Designing a minibinder against an Enterococcus YlbF family regulator

The binder covers a mostly helical surface of this YlbF family regulator, where leucines, isoleucines and phenylalanines lie among charged side chains. The binder itself has 65 residues, forming two helices and a tail.

Target: MIYDEAFFEIEDQIDSLVTVIKASETCRNYQIAKQTMHQDPVAQELMRTFSEKKLDFERIEAYGAYAPDFKEKKRAMRTAKRQLDLNEQVSEYRWSETQLQRLLDELTVAISTCFSPTVKVDAGSPFFQSKSSCGGNCHARG

Starting binder: MEEEREREERLFREMAKEIAKRAIEVIEEMEKKGGEALKKAVKKILKLFAKLIEKLYEIPFKASL

The predicted pose of the binder on its target:
């Protein structure tokens, strides 16, 4: 009874936190920049080009130094990536995503810090294994 | 803009700490009741925080560029 009510309260607090983060200026800026980039024809063409060059490189990447066109395809991929990254809409999207990721990482650390003095963390738990020390890499975990 | 962002970040951090504090209070109460109650409480709390993390990272989730 009291046990179940406490868990419902925690779940409600979690839902409230997620709701206010979704309504935040940081999250809104991210959503606007994301939509703007996806609707921009120049940015879309740059993304398509990078994807093609990335696939070309990935097909031969396993052969490494033995692939005769390894350096050529790697260079083509890196050149396409640089052109994509220089695009203003892509750059603004990346900046806003970085700000959101920093916020989420800080929250994860804050929660983990509260637990570290009291409860030993189960090494198998995804929550306590993911970047509890700092510096989240949320781009790779999508 | 930066002032509002900083105010929002402080609010979110305080809410997260309050959630963690409530979870710790439940764990401490179950410790008084013994091993099985403690094990169940810890497992359920870990599930709730895993759900929180999943919901937070869904916000920026998308296919990579």
């Amino acid at each position: 009874m009291i046990y179940d009510e406490a868990f419902f309260e925690i779940e409600d607090q979690i839902d409230s936190l997620v709701t206010v983060i979704k309504a935040s200026e940081t999250c809104r800026n991210y959503q606007i920049a994301k939509q703007t980039m996806h609707q921009d024809p120049v940015a879309q063409e740059l993304m398509r080009t990078f994807s093609e060059k990335k696939l070309d490189f990935e097909r031969i990447e396993a052969y490494g130094a033995y692939a005769p066109d390894f350096k050529e395809k790697k260079r083509a991929m890196r050149t396409a990536k640089r052109q994509l990254d220089l695009n203003e809409q892509v750059s603004e999207y990346r900046w806003s995503e970085t700000q959101l990721q920093r916020l989420l990482d800080e929250l994860t650390v804050a929660i983990s810090t509260c637990f570290s003095p009291t409860v030993k963390v189960d090494a198998g738990s995804p929550f306590f294994q993911s970047k509890s020390s700092c510096g989240g890499n949320c781009h790779a975990r999508g | 803009m930066e002032e509002e962002r900083e105010r929002e970040e402080r609010l979110f951090r305080e809410m997260a700490k309050e959630i963690a504090k409530r979870a710790i209070e439940v764990i401490e109460e179950m410790e008084k009741k013994g091993g099985e109650a403690l094990k169940k409480a810890v497992k359920k709390i870990l599930k709730l925080f895993a759900k929180l993390i999943e919901k937070l990272y869904e916000i920026p989730f998308k296919a990579s560029l």

Every structure and every effect on binding here comes from computation, not experiment. Each step edits the baseline, the best design so far. Edited residues are always the binder's, and the residues they touch are the target's.

Step 1. K44 and L48 in the second helix rest on target F7, with L48 also against I10 and E11; F61 has no steady partner. What do K44Y, L48H and F61V do?

Prediction: The design ranks far worse and cannot be placed with confidence. A polar histidine may suit the greasy F7 and I10 patch poorly, though any of the edits could be responsible.

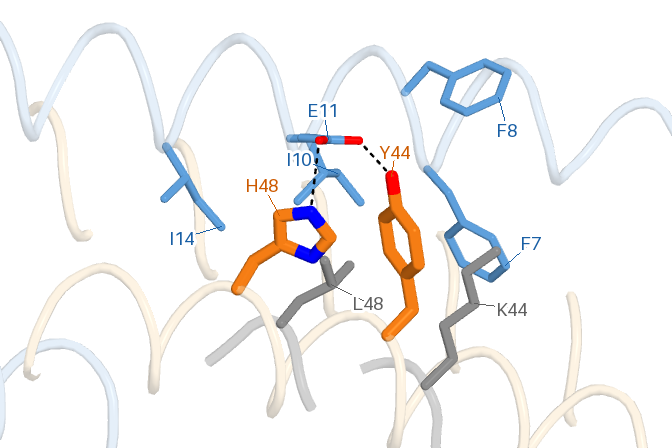
L48H and K44Y near target F7, I10 and E11, with old side chains gray, new ones orange and target residues blue. Only one of the repeated predictions is pictured each time, with dashes for its possible hydrogen bonds; the text follows the consensus of the predictions, so the two can differ.

Step 2. A41 grazes target Y3 and F7, while I53 lies against T108. How do the modest edits A41V and I53L fare?

Prediction: Binding is less likely, by the model, and the placement is uncertain. Both side chains remain hydrophobic, so shape may be the difficulty.

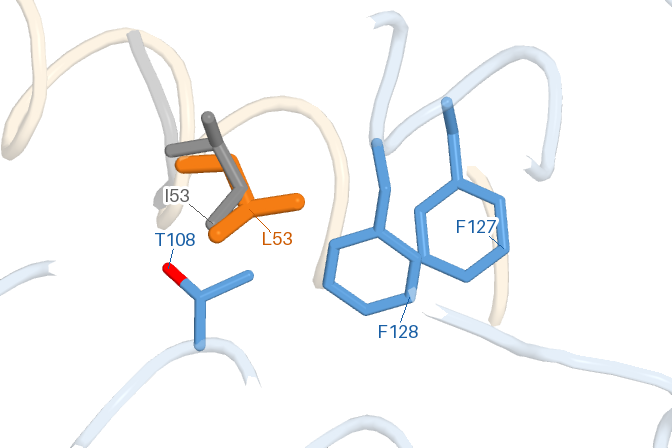
I53L near target T108, F127 and F128.

Step 3. I19 touches target Q13, I14 and L17; I24 touches C114 and F115; F49 touches I111 and F115; L56 touches L104. What follows from I19W, I24S, F49V and L56F?

Prediction: The variant is far inferior by the score, with no reliable pose. Enlarging some core side chains while shrinking others probably spoils the fit.

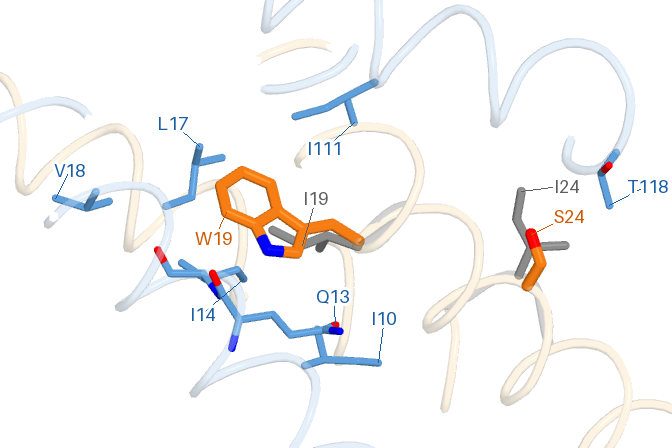
I19W and I24S laid onto the earlier pose, near target Q13, I14, L17 and I111.

Step 4. F12 spreads across target L17, V20, I21, S24, L103 and L107. In the tail, P60 contacts Y30, L100 and L104. What happens with F12A and P60L?

Prediction: The modelled interface improves, and this pair becomes the baseline. A12 keeps only L107, while neighboring L11 settles on target V20. L60 retains proline's contacts, including a backbone hydrogen bond to Y30, and adds Q101. Leucine may fill its site better, or alanine may relieve crowding; the pair does not reveal which.

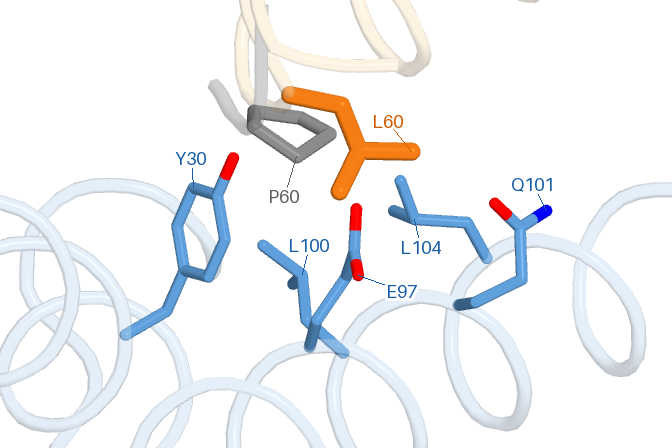
P60L among target Y30, L100, Q101 and L104.

Step 5. A41 skims target F7, K44 lies on it, and L46 has no steady contact. Where do A41K, K44L and L46I lead?

Prediction: They are expected to reduce affinity greatly. Yet K41 reaches Y3 and forms a salt bridge with D4, L44 still covers F7, and I46 stays free. These contacts do not explain the loss.

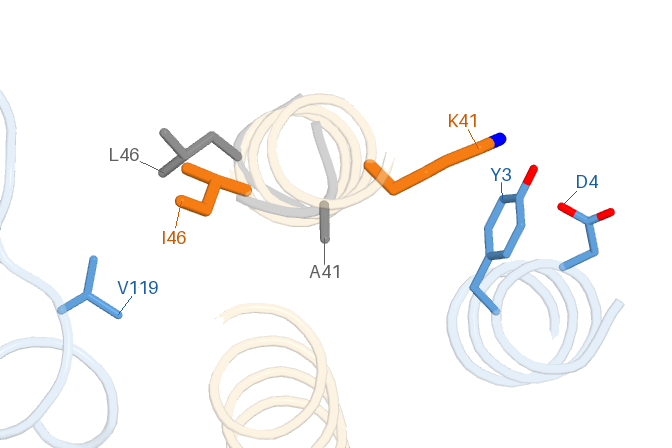
A41K and L46I with target Y3, D4 and V119, the old binder laid onto the new pose.

Step 6. M30 touches target Y3, F49 touches I111 and F115, and L60 sits among Y30, L100, Q101 and L104. What comes of M30V, F49W and L60Y?

Prediction: The design is much less likely to bind, by the model, which finds no dependable arrangement. The larger rings may overfill their sites.

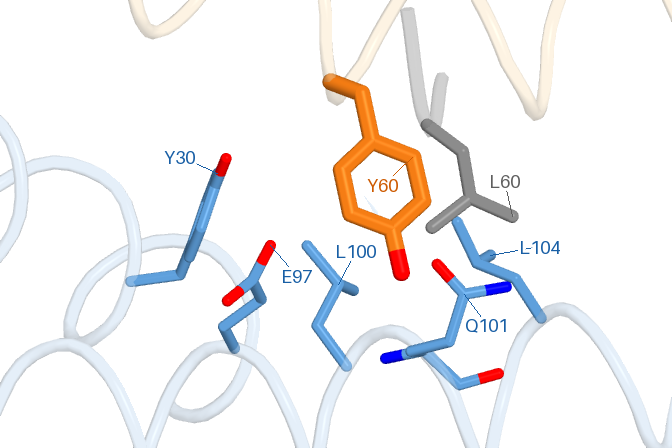
L60Y beside target Y30, L100 and L104.

Step 7. I19 and L52, on different helices, both meet target I14 and L17; I19 also meets Q13. What about I19K with L52F?

Prediction: The ranking is far worse and the pose unresolved. A buried charge and extra bulk could each disturb this shared hydrophobic patch.

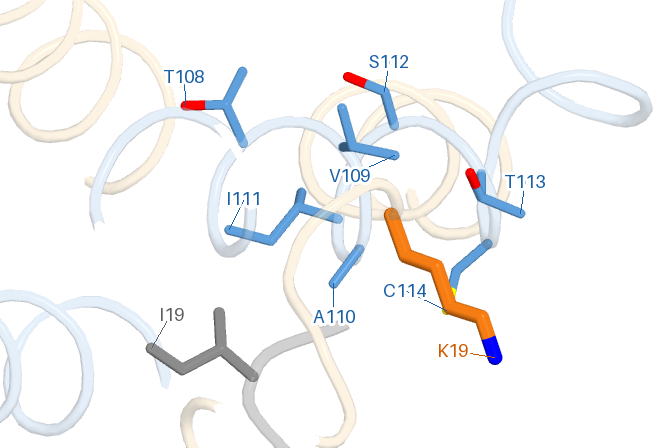
I19K laid onto the earlier pose, with target T108, I111 and C114.

Step 8. R22 pairs with target E9 and touches I10. K44 rests on F7, F49 rests on I111 and F115, and Y57 touches L104 while hydrogen bonding to D105. How do R22G, K44F, F49M and Y57S turn out?

Prediction: The modelled interface deteriorates sharply. G22 loses the salt bridge, S57 disengages, and M49 trades I111 for F127; F44 stays on F7. The tail gains bonds to Y93, apparently too little to offset thinner packing and a glycine that may loosen the helix.

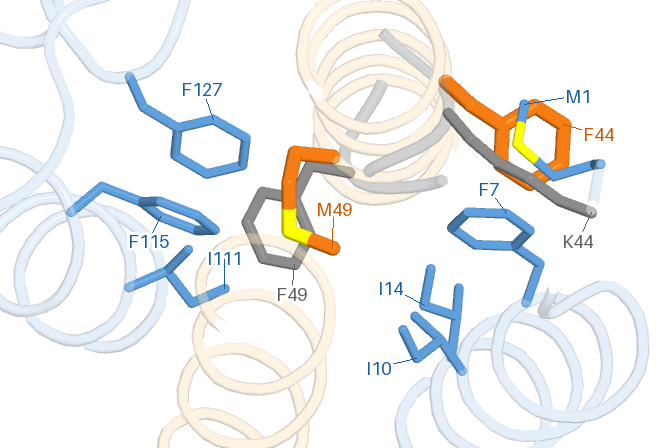
F49M and K44F with target F7, I111, F115 and F127.

Step 9. E8 touches target S24 and hydrogen bonds to the backbone of E25, despite their like charges. L11 touches V20, and M30 touches Y3. What is the effect of E8Q, L11P and M30W?

Prediction: The variant ranks worse. W30 adds I2, but Q8 only brushes E25, P11 leaves V20, and binder K55 loses its salt bridge to target D15. Proline plausibly distorts the first helix.

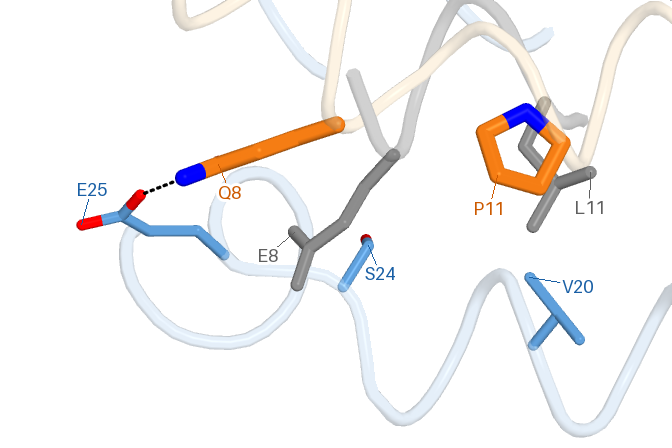
E8Q and L11P near target V20, S24 and E25.

Step 10. R5 brushes target E25 and T26, E8 holds S24 and E25, R22 engages E9 and I10, and S64 grazes K34. What do R5N, E8D, R22L and S64N bring?

Prediction: The ranking is about level, so the baseline stays. N5 lies against E25, D8 keeps the backbone bond, and N64 makes only faint contact. L22 packs against target E9 and I10, suggesting that the salt bridge is dispensable in this combination.

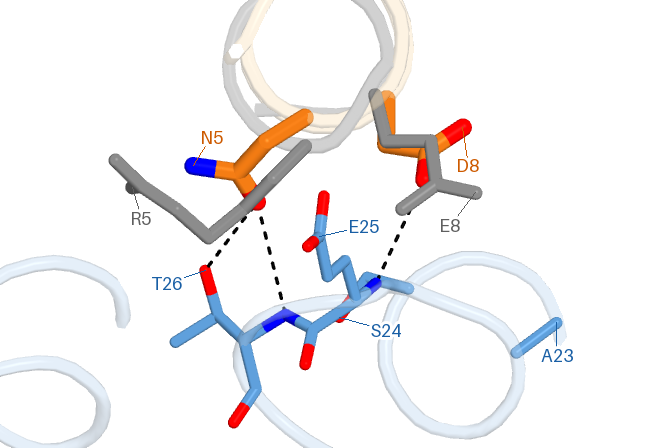
E8D and R5N near target S24, E25 and T26.

Step 11. Binder E9 hydrogen bonds to target T26 and touches L103, while K33 has no steady partner. How does the design respond to E9L and K33R?

Prediction: It is inferior by the score. L9 keeps L103, R33 just reaches M1, and binder R13 leaves target L107. Leucine cannot supply the bond to T26, a likely cost.

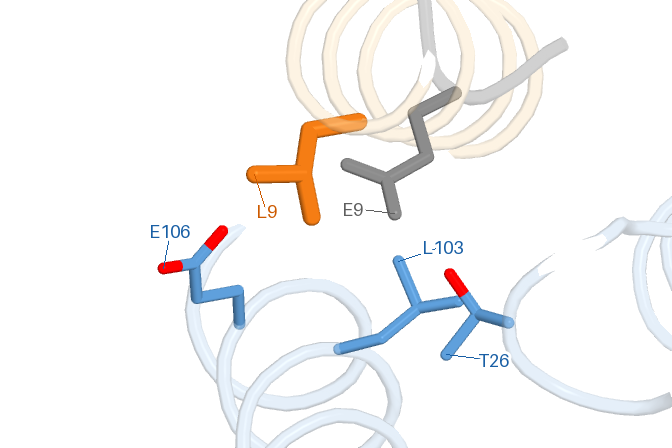
E9L with target T26, L103 and E106.

Step 12. K44 lies on target F7, L46 has no steady contact, and F61 skims Y30 and K34. What results from K44R, L46V and F61R?

Prediction: These edits are expected to enhance affinity, and all enter the baseline. R44 keeps F7 and adds a salt bridge to D4, while V46 grazes F127. R61 makes backbone hydrogen bonds with Y30 and K34, and binder K62 and A63 engage target E97 and Y93. The added charge pair and a better seated tail may both help.

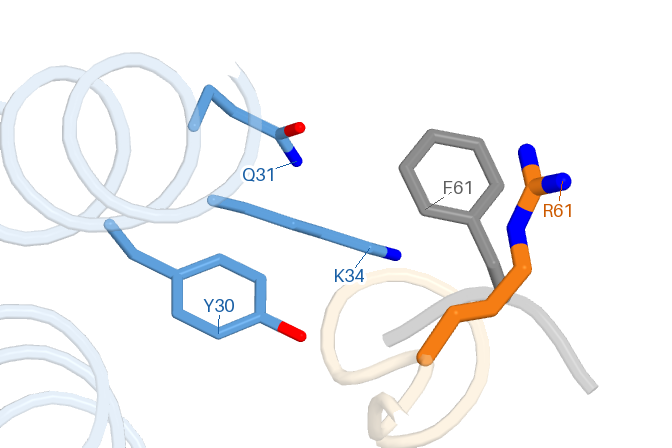
F61R beside target Y30, Q31 and K34.

Step 13. E8 holds target S24 and E25, I19 meets Q13, I14 and L17, I27 meets F115 and F128, and A41 brushes F7. What happens under E8M, I19G, I27M and A41P?

Prediction: Binding becomes far less likely, by the model, and no clear pose emerges. Glycine strips away a core side chain, and both glycine and proline tend to destabilize helices.

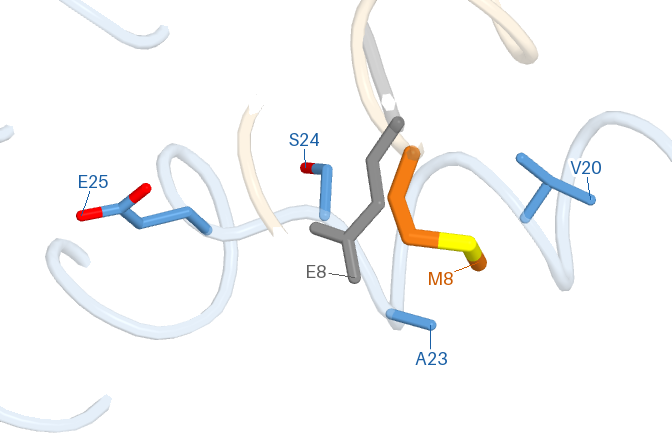
E8M near target V20, S24 and E25.

Step 14. K17 lightly touches target A110 and C134, V46 grazes F127, K51 has no steady partner, and I59 rests on I21 and K22. How do K17I, V46M, K51R and I59V compare?

Prediction: The design is superior by the score and takes over as baseline. I17 packs against A110 and C114. V59 contacts K22, C27 and L100, with a backbone bond to Q31, and binder L56 takes up target I21. Since M46 and R51 make no steady contact, closer hydrophobic fit at 17 and 59 is the likelier explanation.

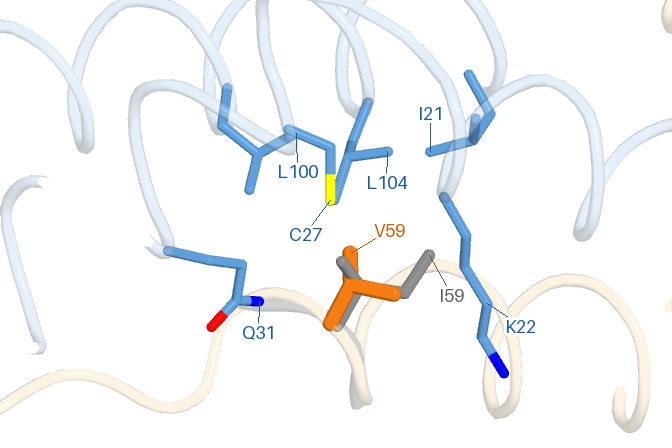
I59V among target K22, C27, Q31 and L100.

Step 15. E8 holds target S24 and E25, I17 covers A110 and C114, and Y57 hydrogen bonds to L104 and D105. What do E8D, I17V and Y57K do?

Prediction: Expected affinity hardly changes, and the baseline stands. D8 preserves its contacts, V17 keeps C114, and K57 lets go. A new salt bridge from binder E4 to target R28 may compensate.

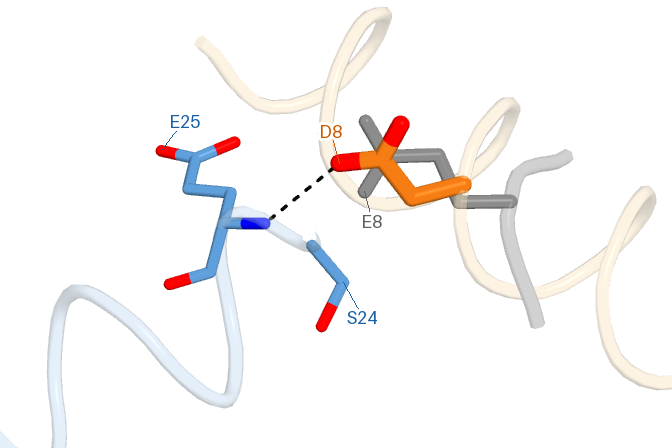
E8D beside target S24 and E25.

Step 16. L52 sits on target I14 and L17, and R61 makes backbone bonds with Y30 and K34. Where do L52N and R61K leave the design?

Prediction: It ranks far worse. K61 preserves both bonds, whereas N52 loses L17. Suspicion therefore falls on the polar asparagine in a hydrophobic site.

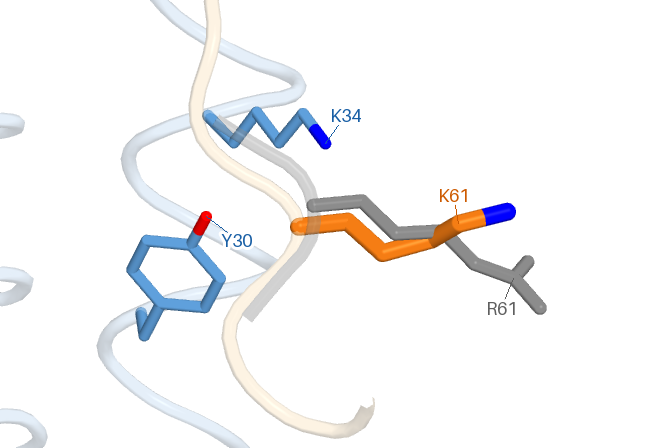
R61K with target Y30 and K34.

Step 17. A37 just reaches target Y3, and Y57 engages L104 and D105. What follows from A37W and Y57T?

Prediction: The score is much the same, and neither edit is kept. W37 settles on Y3, T57 disengages, and binder R51 pairs with target E11 and D15. As in step 15, the tyrosine seems replaceable when other contacts form.

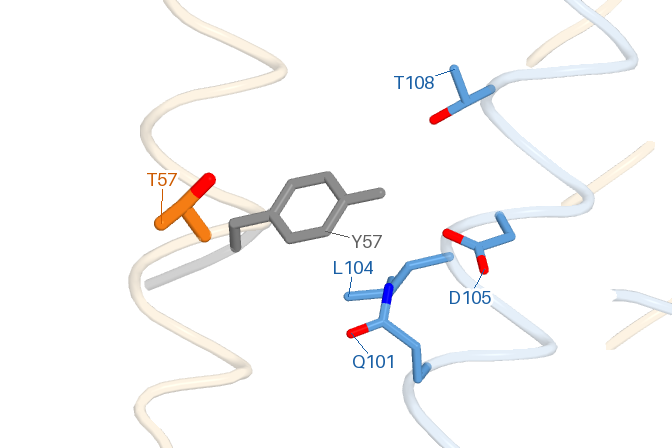
Y57T near target L104, D105 and T108.

Step 18. L52 lies on target I14 and L17, while A63 touches Y93 and makes a backbone bond with it. What is the result of L52K and A63M?

Prediction: The modelled interface deteriorates badly, and the binder shifts. K52 forms salt bridges with E11 and D15 but abandons L17, and M63 moves from Y93 to Q31 and K34. Charge pairs appear a poor substitute for the leucine's packing, though M63 may share the blame.

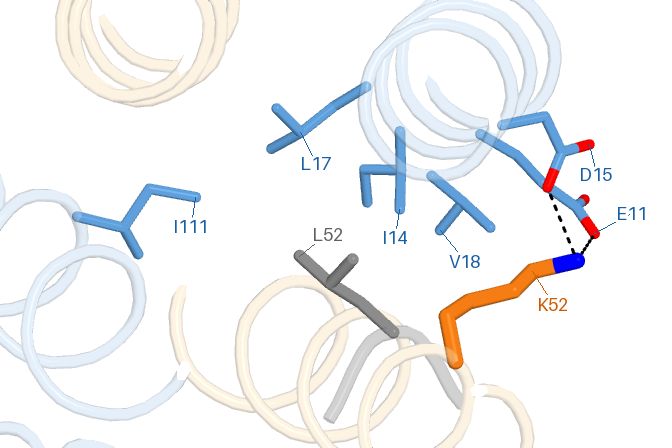
L52K among target E11, I14, D15 and L17.

Step 19. K62 touches target E97 and hydrogen bonds to Q101, and L65 nestles among M37, M47, L84, Y93 and R94. How do K62G and L65Q fare?

Prediction: The pair is expected to reduce affinity, and the baseline remains. G62 only skims K34, and Q65 finds no steady partner. The tail has probably lost its anchors.

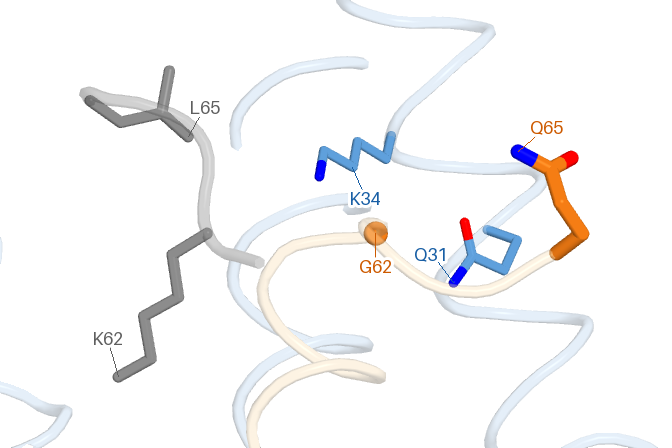
L65Q and K62G with target Q31 and K34, the old binder laid onto the new pose.

The best design is that of step 14, which carries F12A, K17I, K44R, L46M, K51R, I59V, P60L and F61R. It ranks far better than the start, with a confidently predicted interface.

Final binder: MEEEREREERLAREMAIEIAKRAIEVIEEMEKKGGEALKKAVKRIMKLFARLIEKLYEVLRKASL

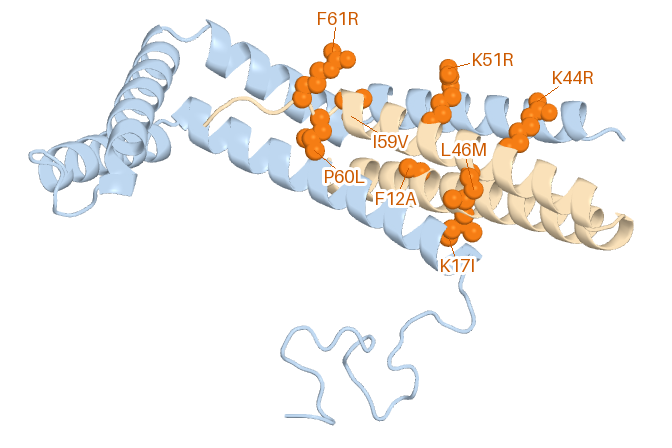
The final complex, with the target pale blue, the binder pale orange and changed side chains as orange spheres.

What, then, does this target want? The predictions favor a hydrophobic core of well-matched sizes: binder I19 and L52 on target I14 and L17, L48 on I10, and I24 and F49 on F115. Every variant altering 19, 49 or 52 ranks far worse, although always alongside other edits. The preferred design also has a small residue at 12 and aliphatic ones at 17, 59 and 60, facing target L107, C114, C27 and L104 respectively.

Around that core, the predictions favor arginine at 44 for target D4 and F7, an acidic residue at 8 for the E25 backbone, and glutamate at 9 for T26. The tail is best held by backbone bonds at 61 and 63, lysine at 62 and leucine at 65, while positions 22 and 57 allow some latitude. The model argues against polar or oversized side chains in the core, glycine or proline within the helices, and salt bridges gained at the expense of hydrophobic packing.